Biochemist: A loop phenylalanine stands out at this site on bacterial dTDP-4-dehydrorhamnose 3,5-epimerase, the target of a 69-residue minibinder.

The target sequence is: MIIEETRFPGLFVIQPKVFEDERGYFFESFSAVNFEKATGIKADFVQHNQSKSSKGVLRGLHFQREPYTQAKLVRVLSGTILDVVVDLREGSPTYQQHFSIEMSAEDKKQLFVPRGFAHGFVILSETAEFFYCVDRPYAPNFDDGIRFDDNSLNIDWKLDKLSLILSEKDKALGSLADAAGKFKF

The starting binder is: MSDALDIQDPEDRAEFRRLYRAPASDASFEELAAHIRRLIRKAKTPGQRRRLEVALESLQAQFEHVKSL

In silico complex, binder last:
């Protein structure tokens, strides 16, 4: 797998080599050993989650507070999403900036999101199946987030805002300013 | 790939994409491996060089594995 660092320190785009023949395809989707060799990061993904959602469904932007901060490895099993992360690490050169990447089952891209980011995504295709791994389990008492339409972030979700479908919880998330000071770089 | 910074030269990135998406044969894989070796020689940081070295090593092992399937 090729692993490339973005301009956000510790945020990596991962692209597997797909080996195709007349029977179909094979690829190594993730290697924790090779990831550690390439990055120095020991990835220990203790919980894996999967969802299927329809076009315009938006989930996020989510993080868990200390001591249940999460690194995430995310990929798409079917369809296409826009994946969005926000750097909440005080002292980072990219502090309070966002990164967006279109990801699909076709391109087989993966994103490694280090601890200290808020994460969300929106479904761009008719449906999409989203799969992600986390290095700490879900901790509902530490669940937190930033609202998708925060005025200072001004995230382009690529769809009409009126077509977006969010849970009541996600509509009620706080601002970027409310998330300040939660993580250190 | 435009969102990542490790392969910054646009011609190198375009050639990498072409080789990386190509069906694997002994010849096409050797072309890919040769291109990655050139990228390693051009690497601007130790981190970029290390990631490319690991990629080459892992891809060689995967190609041998796939040939056994």

Structural biologist: The structures and outcomes here all come from computational prediction, with nothing measured at the bench. Each binder mutant is compared with the parent sequence, meaning the best design so far.

Biochemist: Should I expect R13G with L59V to boost binding?

Structural biologist: No, expect a decline. The parent's R13, in helix 1, forms a salt bridge with target E4, while L59, in helix 3, rests against target K17. The mutant cannot be placed reliably, and either shortened side chain could be responsible.

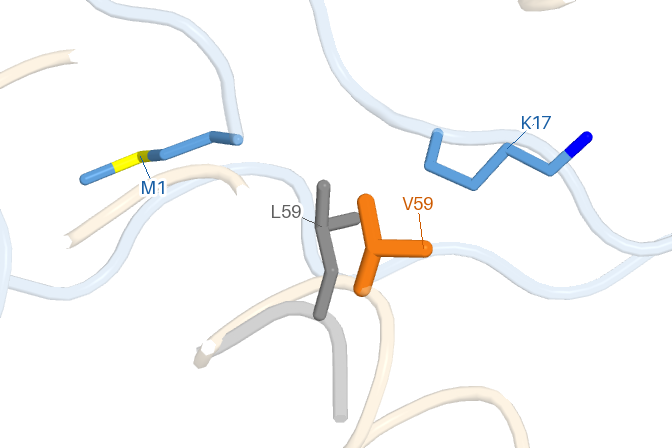
L59V beside target M1 and K17, with the old side chain gray, the new one orange and target residues blue. Here and below, any dashes link polar atoms that lie close in one sampled model; the text goes by what most predictions agree on, which may be fewer bonds.

Biochemist: Tell me plainly whether R51Y helps or harms predicted binding.

Structural biologist: It is predicted to harm it. Binder R51, in helix 3, lies against target I3, F12 and A38. The mutant's placement is uncertain, but a rigid ring may not fit where flexible arginine does.

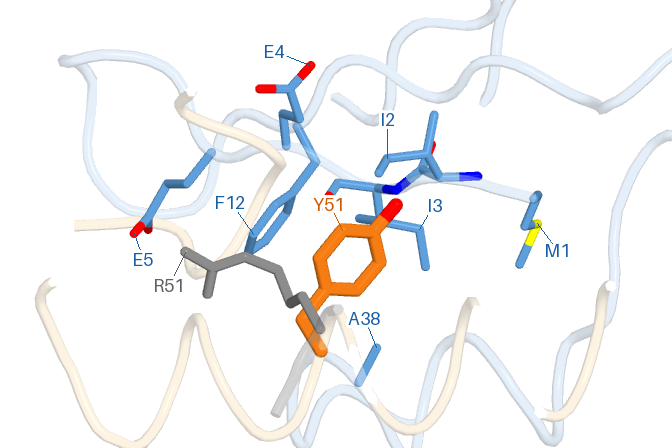
R51Y overlaid on the parent's pose, near target I3, F12 and A38.

Biochemist: Does V54H show enhanced modelled affinity over the parent sequence?

Structural biologist: No, modelled affinity is diminished. Binder V54 sits against N34, K37 and A38 on a target helix. Histidine may be too large or polar there, though no dependable complex emerges to show it.

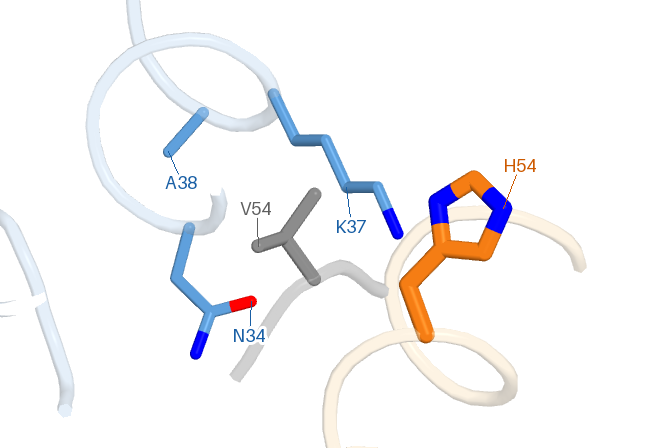
V54H with target N34, K37 and A38.

Biochemist: Would D6E be predicted to mature affinity?

Structural biologist: No, computed affinity stays about flat, so D6 remains. This binder loop residue trades a backbone hydrogen bond to target E4 for a bond to target E5's backbone, and binder L5 gains contact with target V13. The like-charge neighbor merely switches from target E4 to E5, perhaps leaving the repulsion unrelieved.

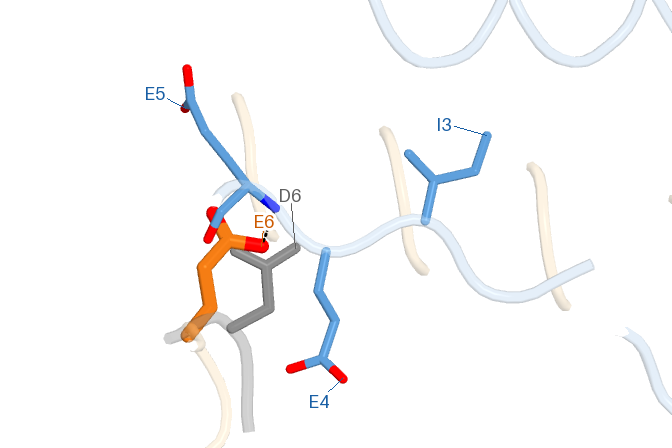
D6E with target I3, E4 and E5.

Biochemist: Does the R50Y mutant lose predicted affinity?

Structural biologist: Yes, predicted affinity falls. Binder R50, in helix 3, hydrogen-bonds to the backbone of target K37. Tyrosine may be unable to reproduce that bond, but its position is unresolved.

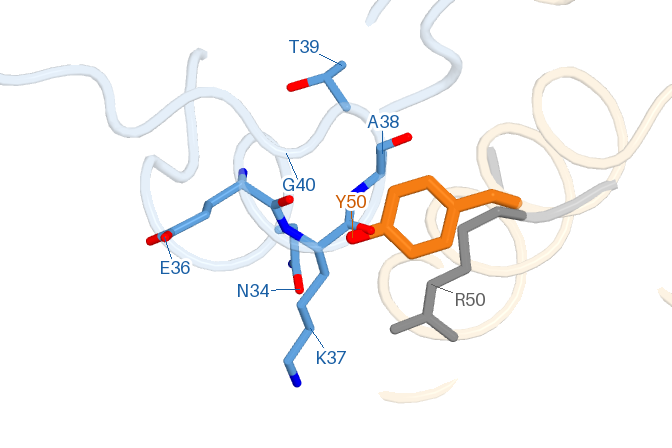
R50Y overlaid on the parent's pose, near target N34, K37 and A38.

Biochemist: Should I expect a boost in binding from Y20L?

Structural biologist: Yes, a boost is predicted, and this becomes the parent sequence. In helix 1, Y20 hydrogen-bonds to the target backbone at I2, Q15 and K17. Leucine gives up those bonds but still touches I2 and K17, while binder M1 reaches target F99 and binder A4 pairs backbones with target R7. The smaller side chain may let the binder settle better.

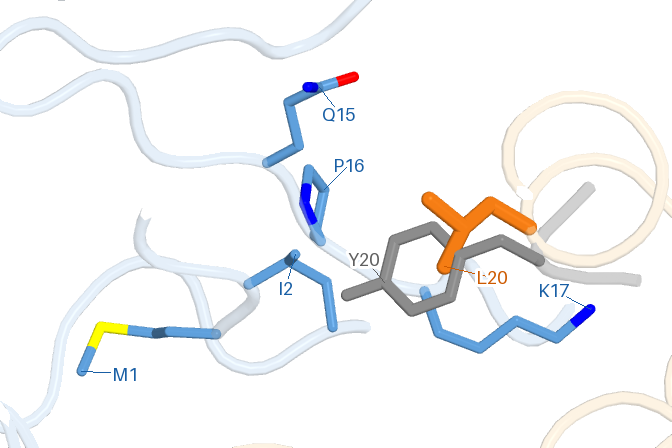
Y20L with target I2, Q15, P16 and K17.

Biochemist: Does Q62G help or harm modelled binding?

Structural biologist: It harms modelled binding severely. Binder Q62, in helix 3, contacts target F19 and E28 and hydrogen-bonds to E28's backbone. No trustworthy arrangement emerges with glycine, which removes the side chain and may also loosen the helix.

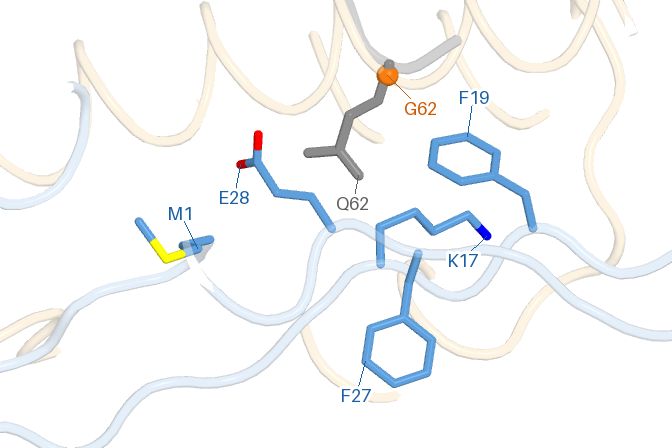
Q62G overlaid on the parent's pose, near target F19 and E28.

Biochemist: Does D6E with R17E show enhanced predicted affinity?

Structural biologist: Yes, predicted affinity is enhanced, and both substitutions carry forward. In helix 1, R17 has no stable target contact, whereas E17 hydrogen-bonds to target Q15. Binder E6 adds a backbone hydrogen bond to target E4, and binder S58 bonds to target N34, although some packing on target F99 and R7 goes. D6E's earlier neutrality points toward R17E, but that comparison involves a different parent.

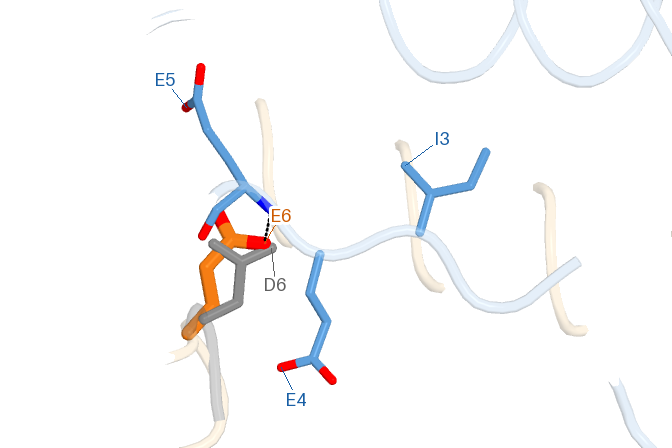
D6E, one of the paired substitutions, with target I3, E4 and E5.

Biochemist: Would L20Y now count as affinity-maturing in the predictions?

Structural biologist: No, it sharply erodes predicted affinity. Binder L20 nestles against target I2 and K17, and restoring tyrosine leaves the binding mode uncertain. The ring's bulk may outweigh any hydrogen bonds it offers.

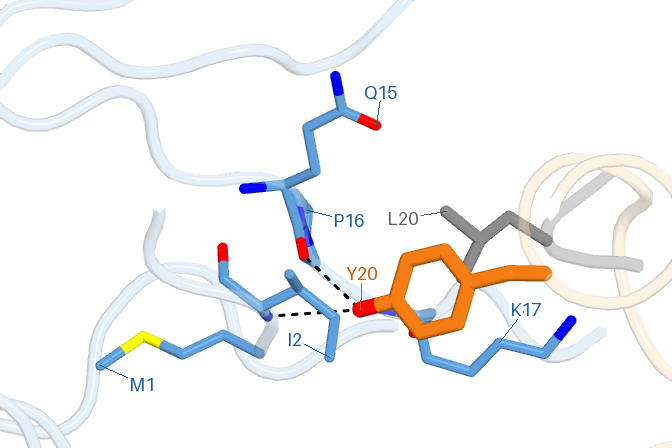
L20Y with target I2, Q15, P16 and K17.

Biochemist: Does the A4E mutant lose computed affinity?

Structural biologist: No, it gains computed affinity and becomes the parent sequence. Binder A4, in a loop, only grazes target T6 and R7. Glutamate makes a salt bridge and a backbone hydrogen bond with R7 and leans on target F99, while binder L20 picks up target Q15. Complementary charge plausibly anchors the loop.

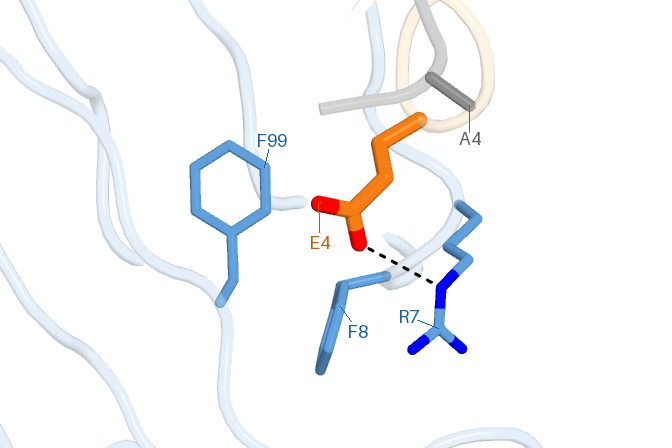
A4E with target R7, F8 and F99.

Biochemist: Should I expect L19R to boost binding?

Structural biologist: No, expect weaker binding. Either residue at this helix 1 position hydrogen-bonds through its backbone to target K17, and binder L20 even adds a similar bond. The contacts don't explain the decline.

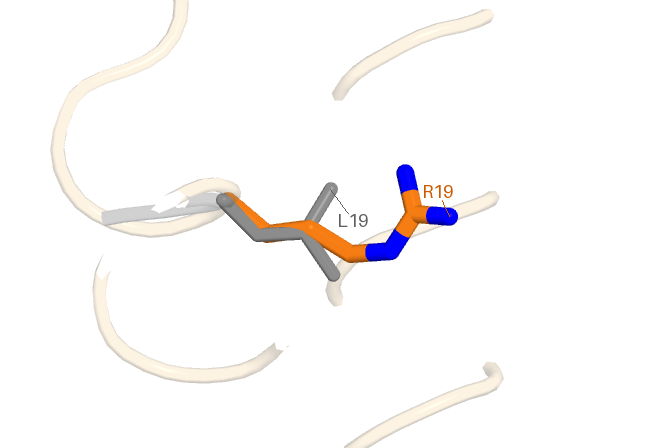
L19R, with no target residue near enough to draw.

Biochemist: Plainly, is F16L expected to help or harm binding?

Structural biologist: It is expected to help, and it is kept. Both side chains contact target I2 from helix 1. With leucine, binder I36 also reaches I2, and binder L20 and R21 engage target V18, suggesting a closer fit. That apparently outweighs losses including binder E17's bond to target Q15 and binder R51's salt bridge with target E5.

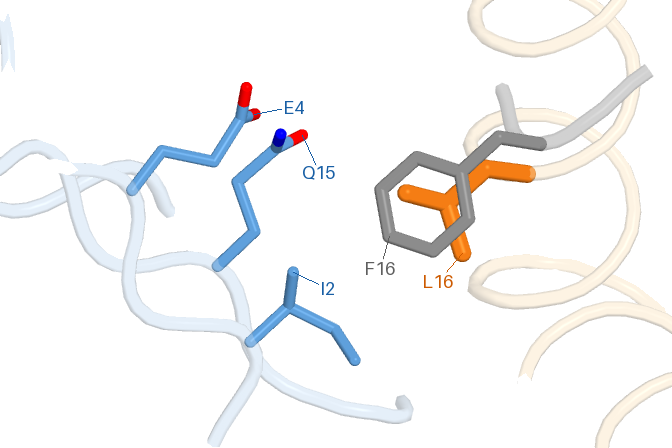
F16L with target I2, E4 and Q15.

Biochemist: Does V54D show enhanced affinity in the model?

Structural biologist: No, modelled affinity is greatly diminished, despite some new contacts elsewhere. Valine fits against target N34, K37 and A38, while aspartate scarcely reaches K37 and A38. Together with histidine's result, this suggests the patch prefers a compact nonpolar group, even with lysine nearby.

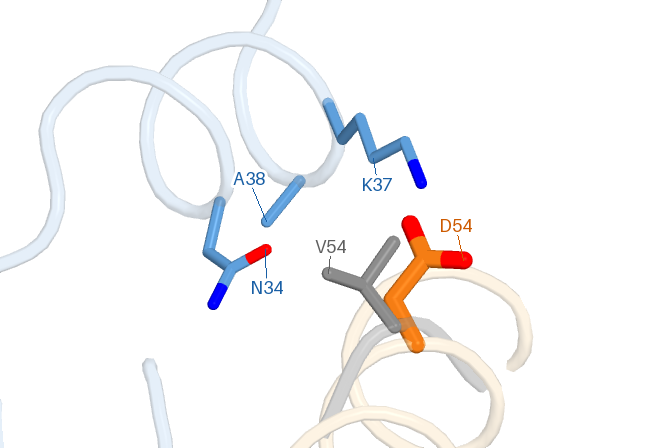
V54D with target N34, K37 and A38.

Biochemist: Would R51V be predicted to mature affinity?

Structural biologist: No, predicted affinity erodes badly. Valine still touches target I3 and A38 but loses target F12 and the hydrogen bond to I3's backbone. Binder L16 and I36 also let go of target I2. Since tyrosine fares poorly too, arginine's combination of reach, flexibility and hydrogen bonding probably matters.

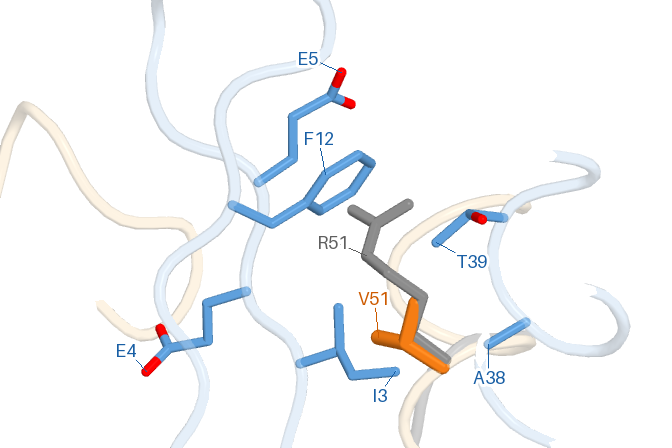
R51V with target I3, F12 and A38.

Biochemist: Does the L16V mutant lose modelled affinity?

Structural biologist: Yes, modelled affinity drops. Leucine sits against target I2, which valine only brushes, although binder R51 regains its salt bridge with target E5. Valine seems too short here, and phenylalanine perhaps too bulky.

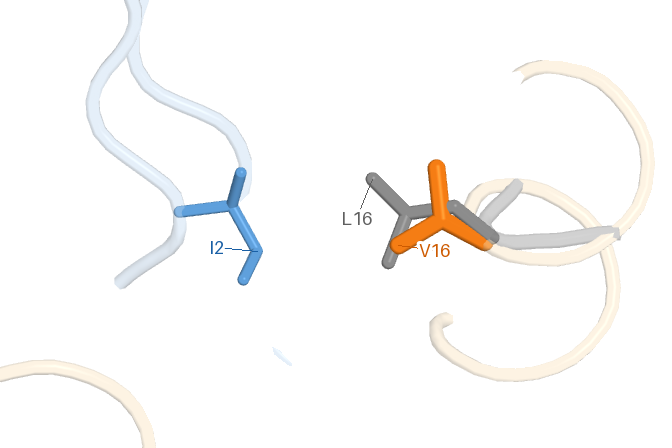
L16V with target I2.

Biochemist: On this parent sequence, should I expect L20Y to boost binding?

Structural biologist: No, expect a decline. Tyrosine keeps leucine's packing partners and adds target P16, but the backbone hydrogen bond to target V18 disappears, as does binder R21's contact there. The ring may hold this stretch away from the target.

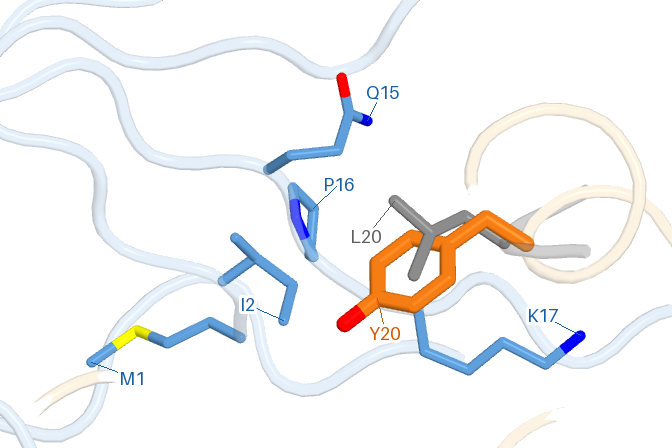
L20Y amid target I2, Q15, P16 and K17.

Biochemist: Which design ranks best overall?

Structural biologist: The one carrying A4E, D6E, F16L, R17E and Y20L. Its predicted binding is far better than the starting binder's, and its interface is modelled with confidence.

Its sequence is: MSDELEIQDPEDRAELERLLRAPASDASFEELAAHIRRLIRKAKTPGQRRRLEVALESLQAQFEHVKSL

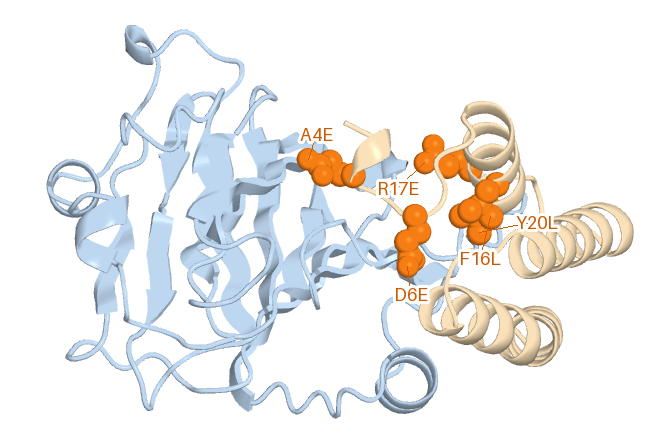
The whole final complex, with the target pale blue, the binder pale orange and side chains that differ from the start as orange spheres.

Biochemist: So what does this target want from a binder?

Structural biologist: The predictions favor medium-sized aliphatic side chains around target I2, with leucine at binder positions 16 and 20. They favor glutamate at binder position 4, facing target R7, while glutamates at 6 and 17 are supported only as a pair.

In helix 3, they favor arginine at 50 and 51 for reaching the target backbone, compact valine at 54, and glutamine at 62 against target F19 and E28. Binder R13 and L59 look worth keeping, though their contributions aren't separated. Binder F63, V66 and L69 cover the target's F19 and F26 patch, but no mutant tests them.

The predictions disfavor the aromatic residues tried at binder positions 16, 20, 50 and 51, shortening to valine at 16 or 51, histidine or aspartate at 54, glycine at 62 and arginine at 19.